The starting design is an antibody Fv, a paired heavy and light variable domain, set against a lipocalin-like domain-containing protein from Bacteroidota.

Target: MLKSRYLLIPCVILMCACGIGTNDPIIGKWQVVKEVNKIKDAKIDTTTIKISNFTYNQFNFKTAKNLEITTKAKKSSYDYSINDRVLRFVADGKTTHYGIQKVDQDSLVLYREENWANTIRISSTLYFKKVE

Starting design: VH: DVQLQESGPSLVKPSQTLSLTCSVTGDSVTSDGWSWIRKFPGNRLEYMGYVLPYDFAIYNPSLKSRISITRDTSKNQYYLDLNSVTTEDTATYYCANFEKHYWGQGTLVTVSA VL: DIVLTQSPATLSVTPGNSVSLSCRASQSISNYLHWYQQKSHESPRLLIKYASTRVSGIPSRFRGRGRGTRFRLSINSVETEDFGMYFCQQDYDSPLTFGGGTKLEIK

Binder residues carry the prefix H: or L:, target residues carry none, and numbering is sequential along each chain. All structures and binding effects here are computed, and however reasonable they look, none has been measured.

The heavy chain's second binding loop, CDR-H2, lies across the target's strands. H:L52 and H:P53 rest on W116, while H:Y54 and H:F56 cover the surface around N37 and I122. In the light chain, L:Y32 and L:Y92 meet the loop residue N118, and L:D93 forms a salt bridge with K43. Each variant is compared with the parent sequence, the best design so far.

## Variant 1

With H:G33V, H:F56Y and L:Y92S, computed binding goes down sharply. In the parent sequence, H:G33 grazes W116, L:Y92 lies against N118, and H:F56 nestles among N37, K38, I39, T48, K50 and I122. An added hydroxyl may fit that site badly, but the variant has no reliable pose to check.

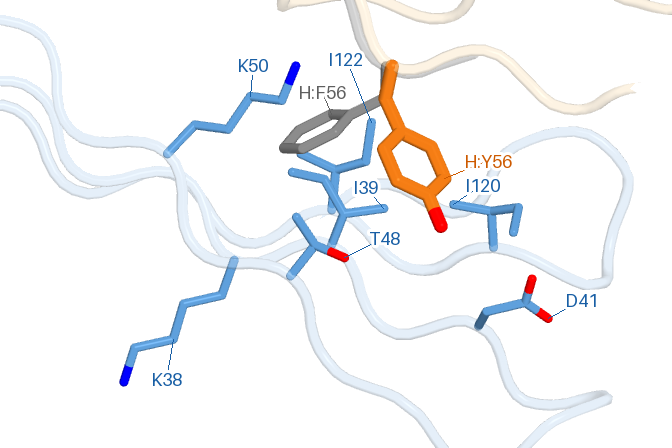
H:F56Y near I39, K50 and I122, with the old side chain gray, the new one orange and target residues blue. Throughout, dashed lines are the polar contacts of just the one model drawn; a bond that most other predictions lack is treated as absent in the text.

## Variant 2

H:L52R, L:Y32I and L:D93Y make a far poorer predicted binder, with no dependable placement. Arginine brings charge where leucine touched the hydrophobic W116 and I122. The light-chain substitutions remove a ring from N118 and the acid from K43, so all three are plausible causes.

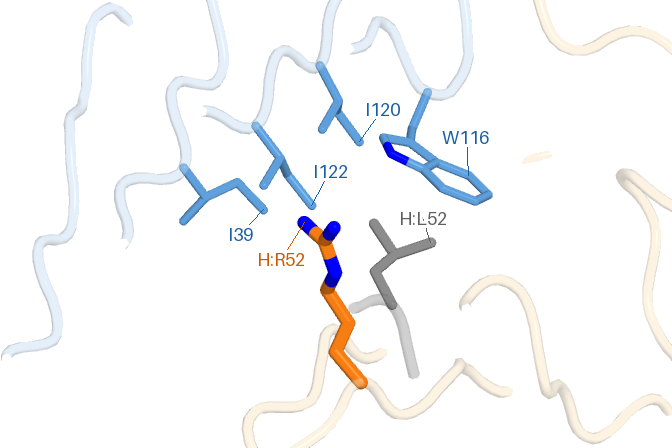
H:L52R near W116 and I122, with the variant laid onto the parent's pose.

## Variant 3

The combination of H:S31R, H:L52Q and L:Y92F is predicted to be very harmful. H:S31 only brushed K94, and arginine could repel that lysine. Glutamine makes the contact with W116 polar, while phenylalanine keeps the ring that met N118. The pose is too uncertain to separate these effects.

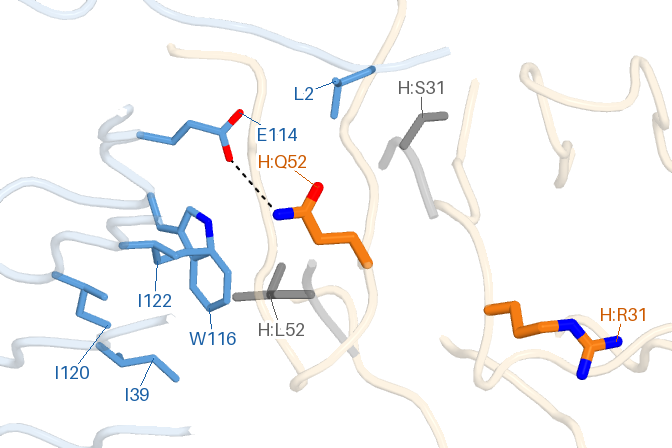
H:L52Q and H:S31R, shown with E114, W116 and I122.

## Variant 4

Under H:D32Y and H:F56Y, the modelled interface deteriorates severely and no clear binding mode remains. H:D32 had only a glancing contact with W116. Either the much larger ring there or the hydroxyl at H:56 could cause crowding.

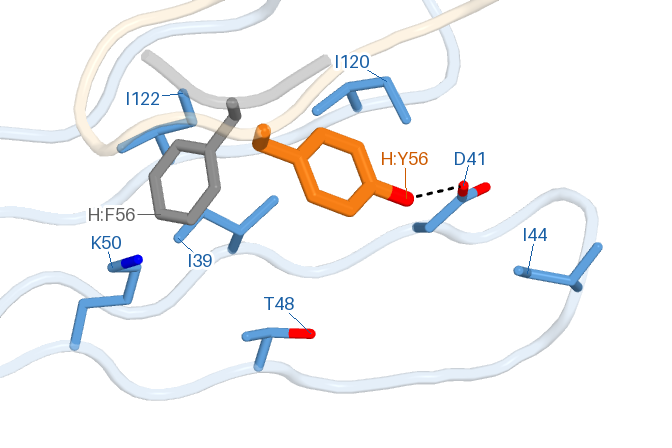
H:F56Y beside I39, T48, K50 and I122.

## Variant 5

H:Y54F with L:D93L gives a poorer predicted binder. Phenylalanine still covers N37, I122 and S124 but cannot hydrogen-bond to S124. Leucine still touches K43 but loses the salt bridge. L:Y92 picks up a hydrogen bond to K43, apparently too little compensation.

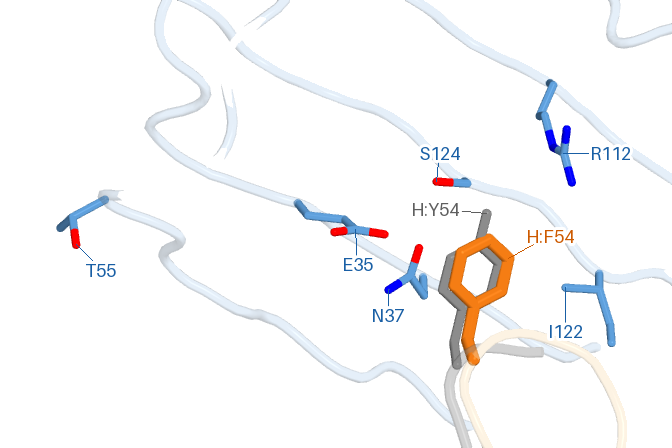
H:Y54F among N37, I122 and S124.

## Variant 6

Computed binding drops steeply with H:Y54T and H:D55Y, and the placement becomes uncertain. Both original residues made backbone hydrogen bonds to K50. Threonine is probably too small to replace the ring on N37 and I122, and a bulky neighbour may reshape the loop.

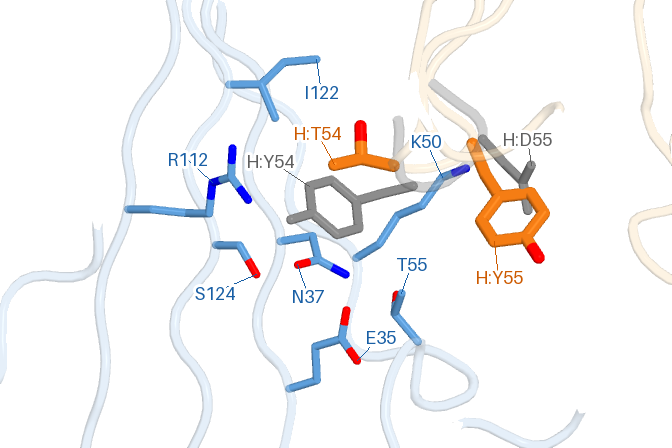
H:Y54T and H:D55Y near N37, K50 and I122, overlaid on the parent's pose.

## Variant 7

Together, H:F56Y, L:I29V and L:D93L are predicted to be strongly harmful, leaving no trustworthy pose. L:I29 had no lasting target contact. Suspicion therefore falls more on the altered ring beside I39 and the missing charge partner for K43.

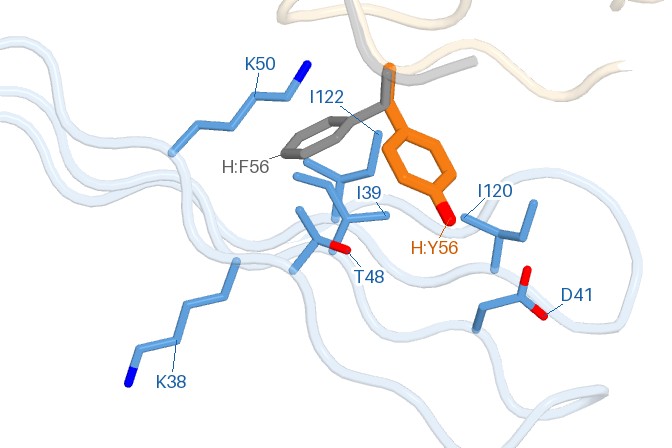
H:F56Y with K38, I39, K50 and I122.

## Variant 8

H:G33T, H:F56D and L:Y32L yield a much poorer predicted binder that cannot be placed reliably. Aspartate could in principle pair with K50, but it gives up the broad nonpolar face against I39 and I122. The variant also adds bulk near W116 and takes a ring away from N118.

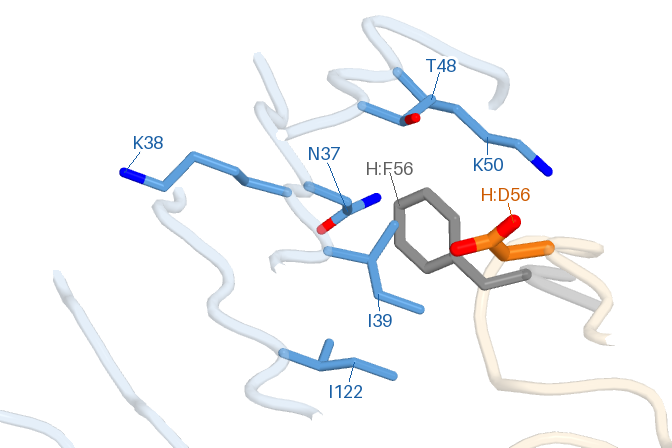
H:F56D near I39, K50 and I122, superimposed on the parent's pose.

## Variant 9

With H:P53K, H:F56Y and H:F98H, the modelled interface deteriorates badly and has no settled arrangement. H:P53 and H:F98 both leaned on W116, and their replacements are more polar. Losing proline may also loosen CDR-H2. Tyrosine at H:56 keeps accompanying large losses, though never on its own.

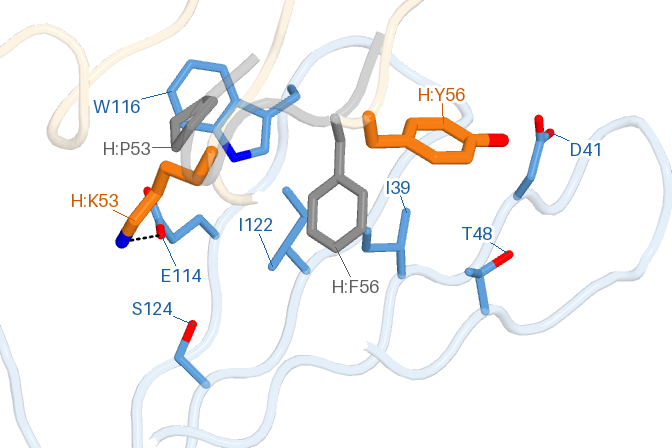
H:F56Y and H:P53K, shown with I39, W116 and I122.

## Variant 10

H:A57I, H:I58R and L:P95T produce a far better predicted binder. At H:58, arginine exchanges isoleucine's contact with I39 for a salt bridge to D41. L:T95 hydrogen-bonds to K43, where proline made no steady contact. H:57 has no regular target contact before or after.

Elsewhere, L:D1 pairs with K43, and H:Y50 and H:L52 reach I120, although H:Y54 loses its hydrogen bond to S124. Matching the neighbouring charges D41 and K43 probably helps, but no substitution is isolated. All three enter the parent sequence.

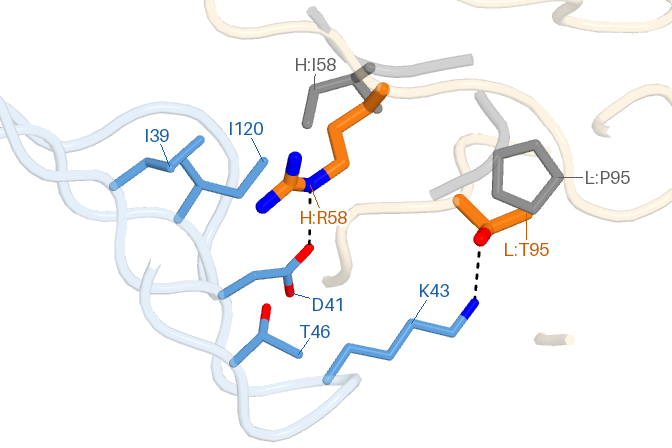
H:I58R and L:P95T beside D41 and K43.

## Variant 11

Introducing H:Y54F, L:Y32N and L:D93I sends computed binding far down. H:F54 keeps the tyrosine's contacts. L:N32, however, loses the hydrogen bond to N118, and both L:93 and L:D1 lose their salt bridges to K43. The light-chain substitutions thus look the likelier cause.

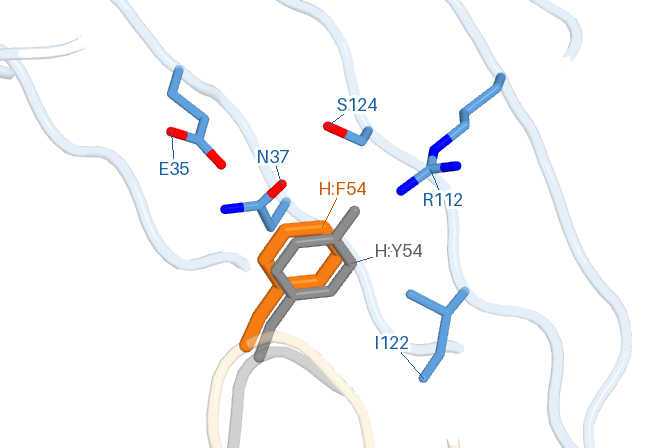
H:Y54F with N37, R112, I122 and S124.

## Variant 12

The pair H:F56V and L:D93N is predicted to be harmful. Valine retains only I39 from the phenylalanine's broad footprint. Asparagine resembles aspartate in shape and still touches K43, but it is neutral and forms no salt bridge. The bond from L:D1 to K43 also disappears.

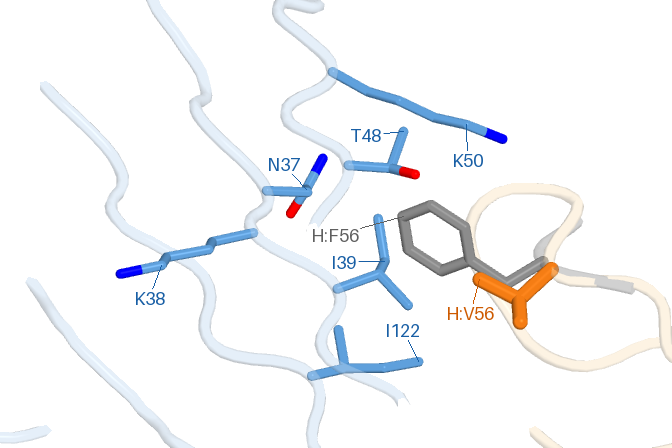
H:F56V among N37, I39, K50 and I122.

## Variant 13

H:Y54F, H:R58K and L:D93A result in a much poorer predicted binder. Phenylalanine preserves the contacts at H:54, and lysine preserves the salt bridge to D41. Alanine is the more visible problem: it no longer reaches K43, and neighbouring backbone hydrogen bonds to N118 and T119 vanish.

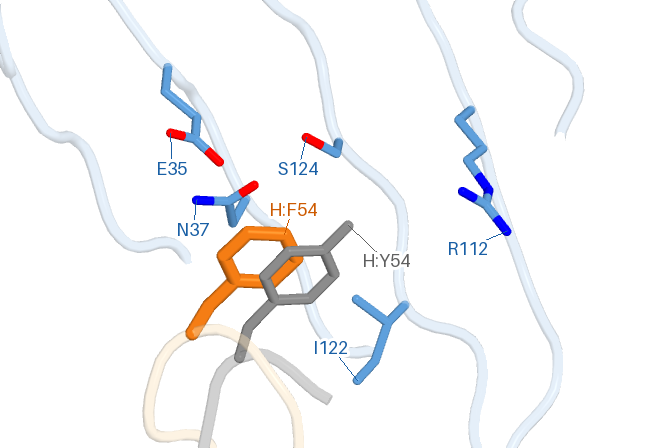
H:Y54F beside E35, N37, I122 and S124.

## Variant 14

Computed binding falls heavily with H:F56L, L:D93S and L:S94G, and no convincing pose emerges. Leucine lacks the flat ring that spanned I39 and I122, and serine lacks the charge for K43. Glycine removes a side chain that hydrogen-bonded to D41 and touched I120.

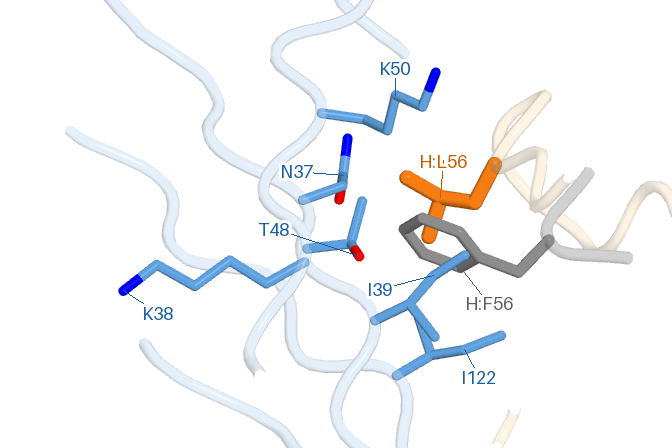
H:F56L near I39, T48, K50 and I122.

## Variant 15

With H:F98G and L:N31D, the modelled interface improves. Glycine gives up the ring's contact with W116, but its backbone now hydrogen-bonds to the backbone of L2 and K3. Removing the ring may make room for the target's N-terminus. L:31, previously without a steady partner, forms a salt bridge with R5.

These gains seem to outweigh the backbone bonds L:Y92 loses to N118 and T119. Both substitutions are carried forward, with their separate contributions unknown.

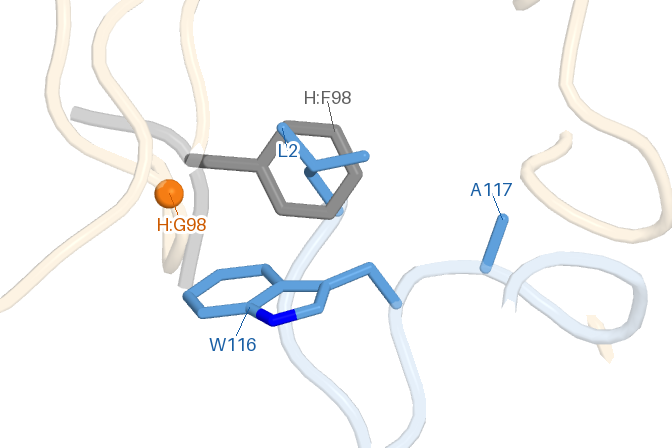
H:F98G with L2, W116 and A117.

## Variant 16

H:G33L, H:Y54F and L:D91E make a poorer predicted binder. Leucine rests on W116, which glycine merely grazed, and H:F54 keeps its contacts. Glutamate gains a hydrogen bond to the A117 backbone but loses aspartate's contact with M1. These changes do not clearly explain the decline.

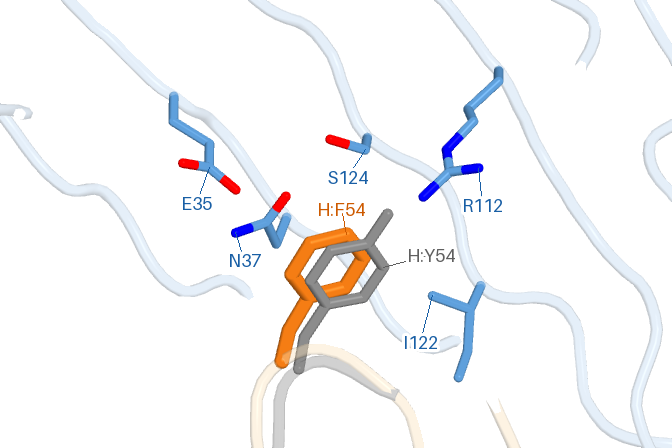
H:Y54F next to N37, I122 and S124.

## Variant 17

Combining H:L52N and H:G98I is predicted to be very harmful, and the pose becomes unreliable. H:L52 sat among L2, W116, I120 and I122, a hydrophobic setting ill suited to asparagine. Isoleucine at H:98 may obstruct the close backbone approach to L2 and K3.

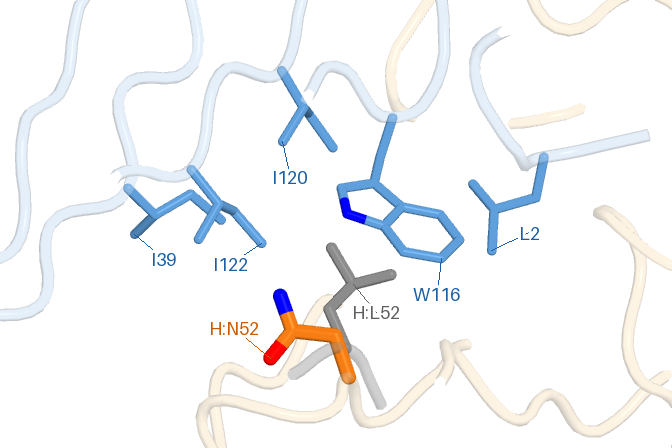
H:L52N near L2, W116, I120 and I122, laid onto the parent's pose.

## What the target wants

The best design overall is variant 15, which carries H:A57I, H:I58R, H:F98G, L:N31D and L:P95T. It is a far better predicted binder than the start, with a confidently modelled interface.

Final design: VH: DVQLQESGPSLVKPSQTLSLTCSVTGDSVTSDGWSWIRKFPGNRLEYMGYVLPYDFIRYNPSLKSRISITRDTSKNQYYLDLNSVTTEDTATYYCANGEKHYWGQGTLVTVSA VL: DIVLTQSPATLSVTPGNSVSLSCRASQSISDYLHWYQQKSHESPRLLIKYASTRVSGIPSRFRGRGRGTRFRLSINSVETEDFGMYFCQQDYDSTLTFGGGTKLEIK

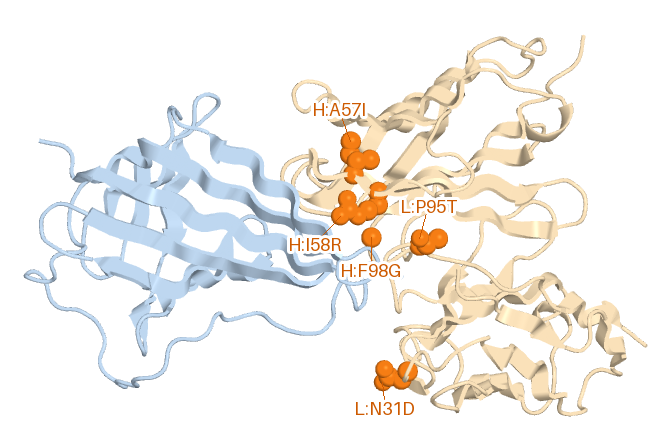
The whole final complex, with the target pale blue, the binder pale orange and side chains that differ from the start as orange spheres.

The predictions favor a nonpolar core in CDR-H2: leucine at H:52 against W116, I120 and I122, an aromatic ring at H:54, and phenylalanine at H:56 across I39 and I122. Around it they favor complementary charges, with arginine at H:58 for D41, aspartate at L:93 for K43 and aspartate at L:31 for R5. Hydroxyl-bearing side chains at L:32, L:94 and L:95 supply hydrogen bonds to N118, D41 and K43.

Glycine at H:98 appears to suit a binding mode in which the target's N-terminus lies between the two chains. Chain ends are often flexible, so that feature deserves caution.

The predictions argue against polar residues at H:52, any tested replacement of H:F56, added bulk at H:33 and loss of the charge at L:93. Because every variant combines substitutions, these preferences are inferred from recurring patterns and contacts.